Designing an antibody against a Rhizobium DUF982 protein

The target is a DUF982 domain-containing protein from an unclassified Rhizobium, and the sequence may represent just one domain. The binder is an antibody Fv with a heavy chain (HC) and a light chain (LC), each numbered sequentially.

Target: MTDILWTKPVKVATGRGYRVVAGPSQALDCLENWQGGKGRFYSHARDICRSALAAPEKAGKAREAFVAAHLDAAIPFA

Starting design: VH: QVQLQQSRAELARPGASVKMSCKASGYTFTDYSYQWVKQRPGQALEWIGYILGYNGDTKNNQKFKDKATLTADKSSSTAYMQLSSLTSDDSAVYYCARGINRYNYWGQGTTLTVSS VL: DIVLTQSPAILSVTPGDSVSLSCRASQSVIDNLHWYQQRSHESPRLLITYATILQSGIPSRFSGNGSGTDFTLNINSVETEDFGMYFCQQSLSLPRTFGGGTKLEIK

The predicted pose of the binder on its target:
């Protein structure tokens, strides 16, 4: 079984650069190691990314929620 | 303070089953994913599968599909792995580790010996 | 399955030497490559995550580089506590896979 991947990855800030977040499992890795505030957007991103591990049709919503969590936490992304 | 405490060493006969545990402490169990990894002496680590602490969903290596069953108990903050139809090839150290992609915390390992 | 090939299998060095360990993936893992240390009779310990990011609490003599298929773990000025096994692991694809390891041993 292959991990579900986004057609357009998200680059998220690290200390001195960016790392590539290629899909819901990599997004959950970011959320498991989250440095920002854990508010409503964080919780929603986590829930959707978990669901998308078993449901490829949710991959797009997972990406949107992950980006929204970064916007809410003011964590740079590209 | 983050700890994964694994169950004690097991000695089993061929054909038997064993169930190992991995108890989490120092954090919220349901926030993380738990990996199971096999290591025979002098050999590479083999990924068995993972289980989500949140809901018990699993991803399993097809190589271990009929060998290993992963479960979790939220109330005890414990992940489990059951190995069935044991053979000598199952003799190894088994690790649990926390994390969906990077494994930043590991249990101490459970040694399984399968002997006639 | 993505095969991770580590080389060399064994490195014999004297404390103070600097070394580089190689991990090559059979297909691109982007930056989803992690490095672990395992001393004799111990559990693995994460050193480097996502190819280049040093794990908290790991000495700065460890560093990682690479992307795609070719990755390197560097140990600048090896210390006696560094001897043991080193593994790479990929997290881009299922099944997750590990390299065969490099044994770092005292000369």
């Amino acid at each position: 079984m292959t991990d579900i991947l986004w057609t357009k990855p998200v680059k998220v800030a690290t200390g001195r650069g960016y790392r590539v977040v290629a899909g819901p499992s990599q997004a959950l890795d970011c959320l498991e190691n989250w440095q920002g505030g854990k508010g409503r957007f964080y919780s929603h991103a986590r829930d959707i990314c978990r669901s998308a591990l078993a449901a490829p049709e949710k991959a797009g919503k997972a990406r949107e929620a992950f980006v929204a969590a970064h916007l809410d936490a003011a964590i740079p992304f590209a | 303070q983050v700890q994964l405490q694994q169950s004690r060493a097991e000695l089993a006969r061929p054909g038997a089953s064993v169930k190992m545990s991995c108890k989490a402490s120092g954090y919220t169990f349901t926030d993380y994913s738990y990996q199971w990894v096999k290591q025979r002496p002098g050999q590479a680590l083999e990924w068995i599968g993972y289980i989500l602490g949140y809901n018990g969903d699993t991803k399993n290596n097809q190589k271990f599909k009929d060998k290993a069953t992963l479960t979790a108990d939220k109330s005890s903050s414990t992940a489990y792995m059951q190995l069935s139809s044991l053979t000598s090839d199952d003799s190894a150290v088994y690790y649990c580790a926390r994390g969906i992609n990077r494994y930043n915390y590991w249990g101490q390992g459970t040694t399984l010996t399968v002997s006639s | 399955d993505i095969v991770l090939t580590q080389s060399p299998a064994i490195l014999s060095v004297t404390p103070g030497d600097s070394v580089s360990l190689s991990c090559r993936a059979s297909q691109s893992v982007i930056d989803n490559l992690h490095w672990y240390q395992q001393r004799s009779h111990e559990s693995p310990r994460l050193l480097i995550t996502y190819a280049t990011i040093l794990q908290s609490g790991i000495p700065s003599r460890f560093s990682g580089n690479g992307s795609g298929t070719d990755f390197t773990l560097n140990i600048n000025s090896v210390e006696t506590e560094d001897f043991g096994m080193y593994f790479c692991q990929q997290s881009l694809s299922l099944p997750r896979t590990f390299g065969g390891g490099t044994k770092l041993e005292i000369k």

The site centers on a helical stretch of the target from Ser25 to Asn33. Around it lie helical Arg46, Arg50 and Leu53, strand residues Thr14, Arg19 and Val20, and the N-terminal loop containing Asp3.

All structures here are predicted, and each mutation's effect is inferred from them rather than measured. Every variant is compared with the reference, the best design so far.

What happens when HC Asp31Glu, HC Arg102Ser and LC Leu94Asp are combined? HC Asp31 and Arg102 form salt bridges with target Arg46 and Asp29, respectively, and LC Leu94 rests against target Met1 and Asp3.

Result: The variant ranks far lower, with no reliable binding mode. Removing a positive charge near target Asp29 and adding a negative one near Asp3 are plausible causes, but neither is tested alone.

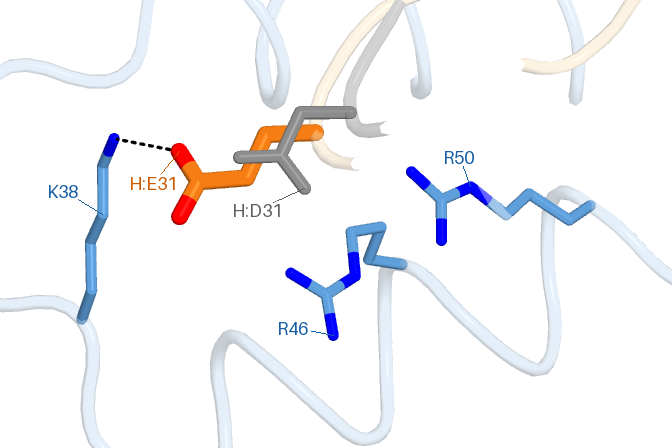
HC Asp31Glu is shown with target Lys38, Arg46 and Arg50, with the old side chain gray, the new one orange and target residues blue. The close-ups each come from a single predicted structure, whose polar contacts are dashed; the discussion ignores those that don't recur across predictions.

Does HC Tyr103Met matter, given that this CDR-H3 tyrosine has no consistent contact with the target?

Result: Predicted affinity rises, and this variant becomes the reference. Methionine makes no lasting contact either, but HC Ile100, Asn101 and Arg102 gain packing against target Ser25, Gln26 and Asp29, respectively. The flexible side chain may let the loop settle closer to the helix.

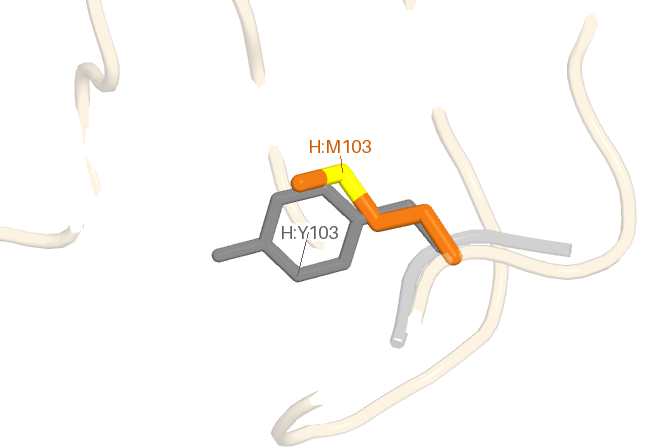
HC Tyr103Met is shown, with no target residue close enough to draw.

What does HC Gly53Ala do in CDR-H2, where the glycine also lacks a regular target contact?

Result: The ranking is essentially unchanged, so glycine stays. Alanine remains out of contact, while LC Ile53 gains packing on target Arg19 and HC Asn101 loses it on Gln26. The added methyl group seems merely tolerated.

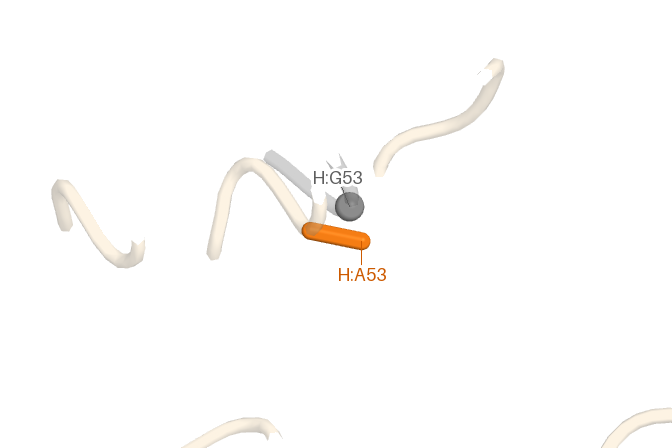
HC Gly53Ala is shown, with no target residue within drawing range.

How does HC Thr30Trp fare? This CDR-H1 threonine hydrogen-bonds through its backbone to target Arg50.

Result: The variant comes out behind in the prediction. Tryptophan only grazes Arg50 and the hydrogen bond is gone, suggesting that the bulky ring displaces the backbone without finding a surface of its own.

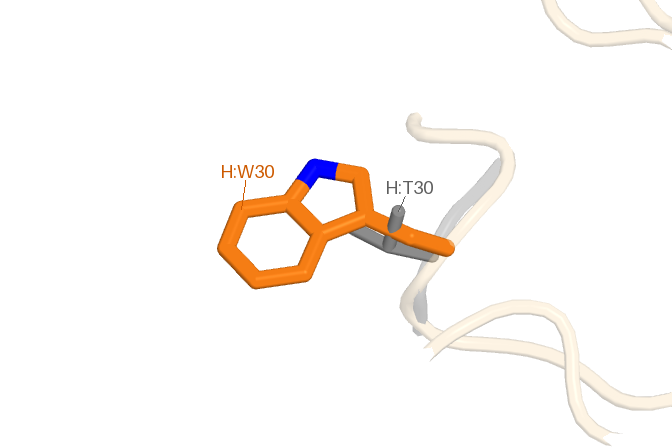
HC Thr30Trp is shown, with no target residue near enough to include.

What follows from LC Asp31Glu? This CDR-L1 aspartate lies against target Val20 and hydrogen-bonds to its backbone.

Result: The mutation is expected to reduce affinity. Glutamate keeps those contacts and LC Asn32 gains a hydrogen bond to target Gln26, but LC Ser91 and HC Asn101 lose their hold on Gln26, as does HC Ile100 on Ser25. The longer side chain may nudge neighboring loops out of register.

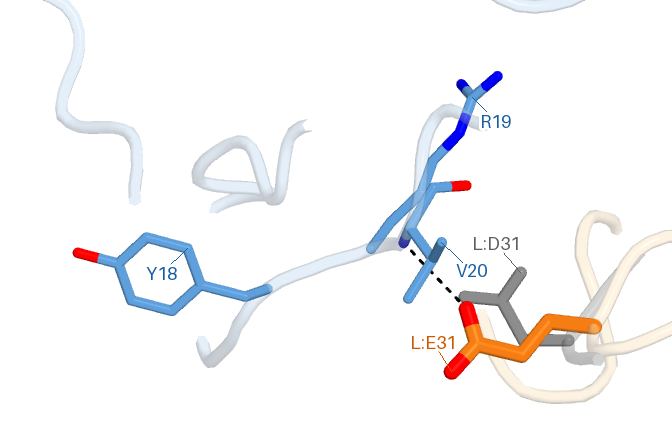
LC Asp31Glu is shown with target Tyr18, Arg19 and Val20.

What about HC Asp31Gly with LC Asn32Ser and LC Leu94Asp? HC Asp31 pairs with target Arg46, LC Asn32 brushes Val20 and Gln26, and LC Leu94 sits against Met1 and Asp3.

Result: This combination falls far behind in the prediction, which finds no dependable arrangement. Glycine cannot form the salt bridge, and the new aspartate could repel target Asp3, though the mutations' effects cannot be separated.

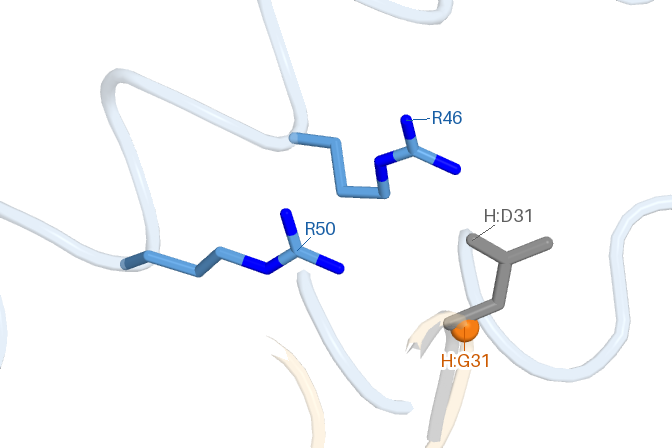
HC Asp31Gly is overlaid on the reference pose beside target Arg46 and Arg50.

How does the interface respond to HC Asn101Arg? This CDR-H3 asparagine nestles against target Gln26 and Asp29.

Result: Predicted affinity falls sharply. Arginine keeps that packing and adds a salt bridge to target Asp3 and a hydrogen bond to Ser25. However, HC Lys59 and Arg102 lose hydrogen bonds to target Leu53 and Asp29, and HC Ile100 leaves Ser25. Accommodating the long side chain probably costs more than its new bonds return.

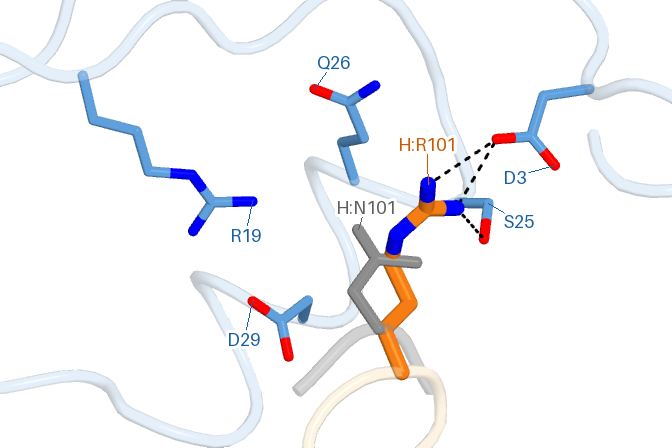
HC Asn101Arg is shown with target Asp3, Arg19, Ser25, Gln26 and Asp29.

What is the effect of HC Tyr32Gln, HC Ile100Lys and LC Tyr50Gln together? HC Tyr32 leans on target Glu32. HC Ile100 covers Ser25, Leu28, Asp29 and Glu32, while LC Tyr50 contacts Arg19 and Asp29.

Result: The variant ranks much lower, and its placement is uncertain. Putting a charge where isoleucine is so closely packed is a likely problem, but either tyrosine replacement could contribute.

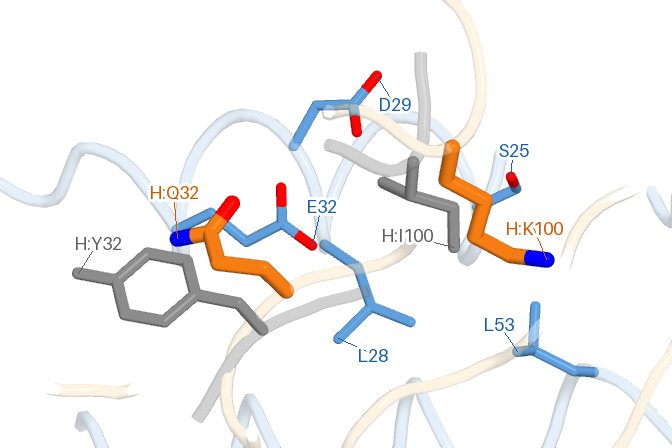
HC Ile100Lys and HC Tyr32Gln are shown with target Ser25, Leu28, Asp29, Glu32 and Leu53.

What does LC Leu92Lys bring to CDR-L3, where leucine lightly contacts target Asp3, Leu5, Ala22 and Gln26?

Result: It is expected to reduce affinity greatly. Lysine skims Asp3 and Leu5 without forming a salt bridge. HC Ile100 and Asn101 rearrange their contacts, and HC Ser33 loses its hydrogen bonds to target Glu32. A charge may suit this partly nonpolar patch poorly, although the local contacts hardly explain so large an effect.

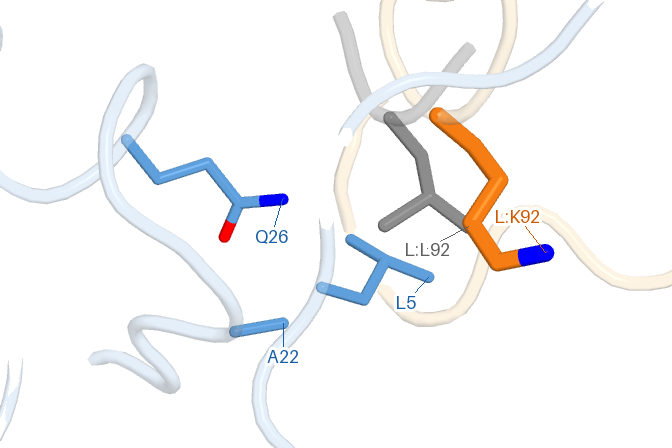
LC Leu92Lys is shown with target Leu5, Ala22 and Gln26.

How does LC Tyr50Ser compare? This CDR-L2 tyrosine hydrogen-bonds to target Arg19 and presses against both Arg19 and Asp29.

Result: The variant comes out ahead in the prediction and becomes the reference. Serine retains the hydrogen bond and packing with Arg19 but gives up Asp29. A small hydroxyl side chain appears sufficient, and removing the ring may ease crowding.

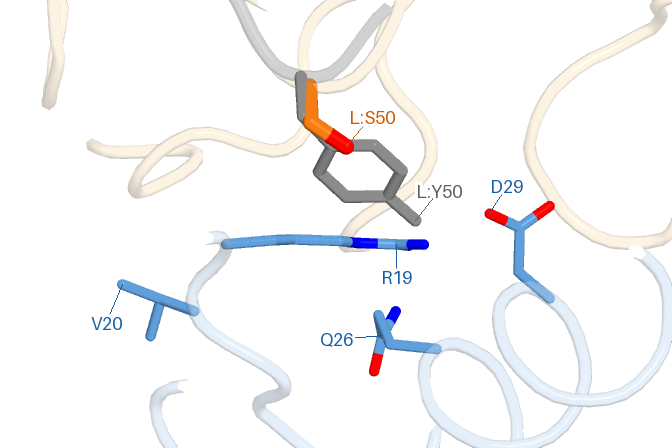
LC Tyr50Ser is shown with target Arg19, Val20, Gln26 and Asp29.

What comes of combining HC Tyr50Gly, HC Tyr54Asn and LC Leu92Thr? HC Tyr50 grazes target Leu53, HC Tyr54 lies against Arg50, and LC Leu92 makes light contacts around Leu5 and Ala22.

Result: Predicted affinity drops steeply, and no convincing complex emerges. Removing both aromatic rings could strip support from CDR-H2, but the LC mutation may matter too.

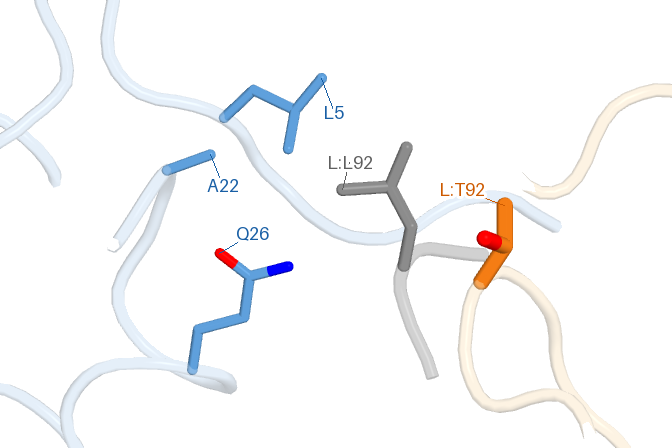
LC Leu92Thr is shown with target Leu5, Ala22 and Gln26.

What if LC Asn32Ser, Ile53Gln and Leu94Thr are introduced together? LC Asn32 brushes target Arg19, Val20 and Gln26, LC Ile53 rests on Thr14, and LC Leu94 lies along Met1, Thr2 and Asp3.

Result: The variant ranks higher, and all three mutations enter the reference. LC Gln53 hydrogen-bonds to target Thr14 and LC Thr94 to Asp3, while LC Ser32 just reaches Gln26. HC Lys59 gains a salt bridge to target Asp3, HC Ile100 reaches Leu53, and HC Asn101 trades packing on Gln26 for a hydrogen bond to the Ser25 backbone. Neutral polar groups seem to suit these polar partners, though no single mutation can take the credit.

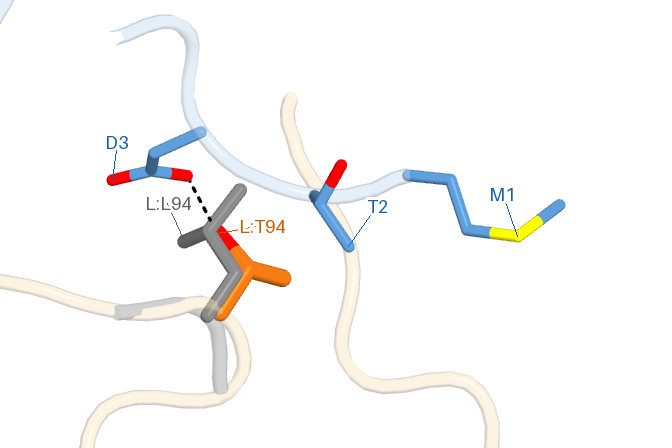
LC Leu94Thr is shown with target Met1, Thr2 and Asp3.

What does HC Arg102Tyr change? The arginine forms a salt bridge and a backbone hydrogen bond with target Asp29 and packs against Asn33, but also sits near positively charged Arg19.

Result: The variant ranks far lower. Tyrosine touches Asp29 and hydrogen-bonds to Asn33, and other hydrogen bonds appear nearby. Yet the salt bridge disappears, as do the HC Lys59 pairing with target Asp3 and the HC Ile100 bond to Glu32. Pairing with Asp29 apparently outweighs any repulsion from Arg19.

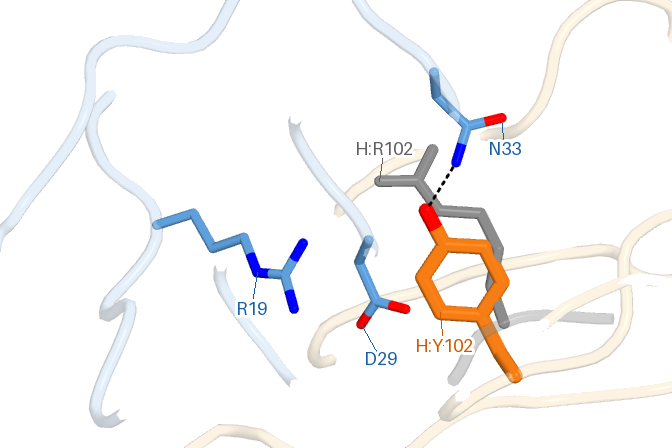
HC Arg102Tyr is shown with target Arg19, Asp29 and Asn33.

How does HC Ile100Trp play out? Isoleucine fits among target Ser25, Leu28, Asp29, Glu32 and Leu53, with its backbone bonded to Glu32.

Result: A large loss of affinity is expected. Tryptophan keeps the backbone bond, contacts both leucines and hydrogen-bonds to Ser25, but the antibody shifts. Despite new bonds elsewhere, HC Thr30, Leu52 and Lys59 lose their contacts with target Arg50, Leu53 and Asp3, respectively. The ring is probably too big for this space.

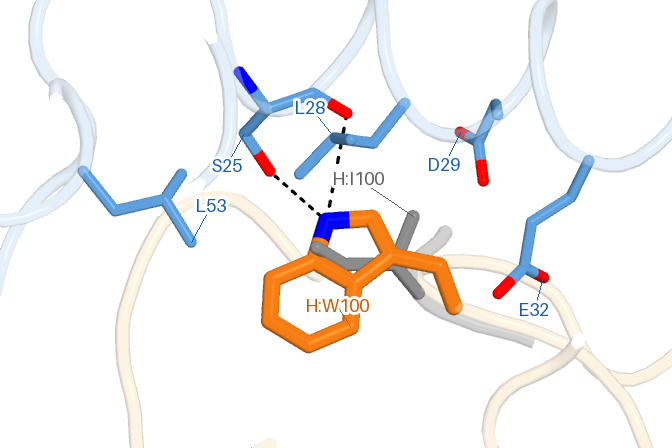
HC Ile100Trp is shown with target Ser25, Leu28, Asp29, Glu32 and Leu53.

What happens with HC Gly99Tyr, where the CDR-H3 glycine makes only glancing contact with target Glu32?

Result: The variant comes out far behind in the prediction, without a trustworthy binding mode. Glycine may provide clearance or a backbone shape that tyrosine cannot.

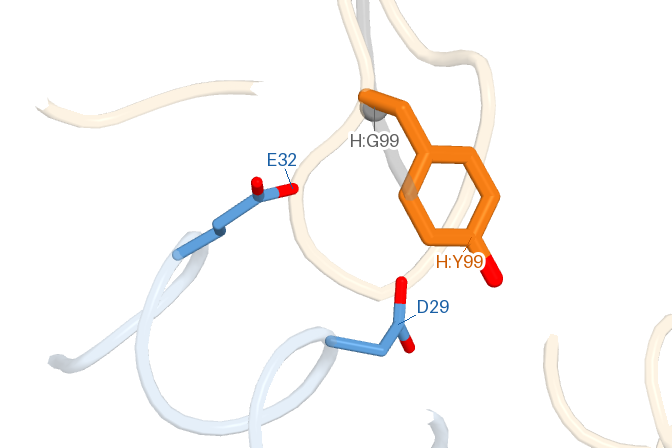
HC Gly99Tyr is overlaid on the reference pose beside target Asp29 and Glu32.

What does LC Ile30Leu do to a CDR-L1 side chain that rests on target Val20?

Result: Predicted affinity holds about level, and isoleucine stays. Leucine only brushes Val20 and Ala22, while HC Leu52 gains contact with target Arg50 and HC Lys59 loses its salt bridge to Asp3. Either aliphatic shape seems acceptable here.

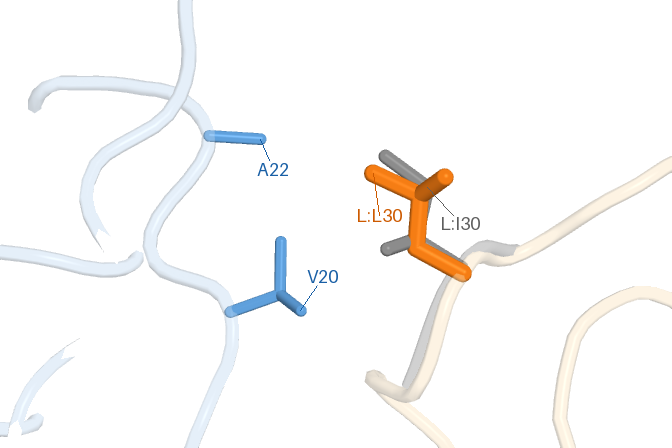
LC Ile30Leu is shown with target Val20 and Ala22.

The best design overall carries HC Tyr103Met and LC Asn32Ser, Tyr50Ser, Ile53Gln and Leu94Thr. It ranks far higher than the start, and its interface is predicted with confidence.

Final design: VH: QVQLQQSRAELARPGASVKMSCKASGYTFTDYSYQWVKQRPGQALEWIGYILGYNGDTKNNQKFKDKATLTADKSSSTAYMQLSSLTSDDSAVYYCARGINRMNYWGQGTTLTVSS VL: DIVLTQSPAILSVTPGDSVSLSCRASQSVIDSLHWYQQRSHESPRLLITSATQLQSGIPSRFSGNGSGTDFTLNINSVETEDFGMYFCQQSLSTPRTFGGGTKLEIK

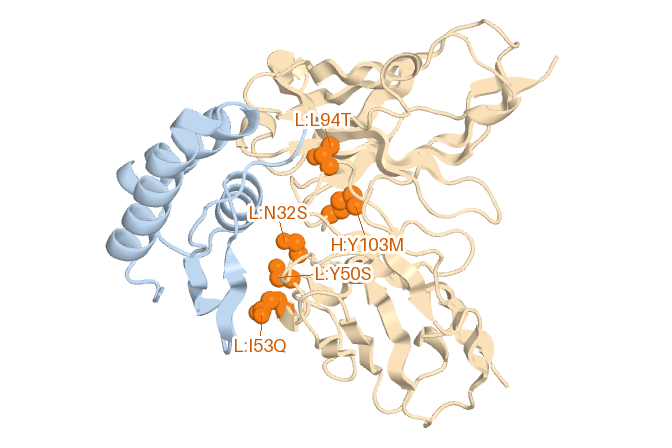
The final complex shows the target in pale blue, the binder in pale orange and the changed side chains as orange spheres.

For this target, the predictions favor a closely fitted CDR-H3 against the helix: glycine at HC 99, a medium aliphatic side chain at 100, compact polar asparagine at 101, arginine at 102 to pair with target Asp29, and methionine over tyrosine at 103. Around this core, the favored design keeps HC Ser33 bonded to target Glu32, HC Asp31 paired with Arg46, and HC Thr30 and Tyr54 against Arg50. HC Lys59 and LC Arg96 meet target Asp3 with positive charge.

On the light chain, the predictions favor aspartate at 31, serine at 50 and leucine over lysine at 92, along with neutral polar residues at 32, 53 and 94 as a set. They disfavor bulky replacements at HC 30, 99, 100 and 101 and, less certainly, a negative charge at LC 94. New bonds are not expected to pay off when they disturb the surrounding fit.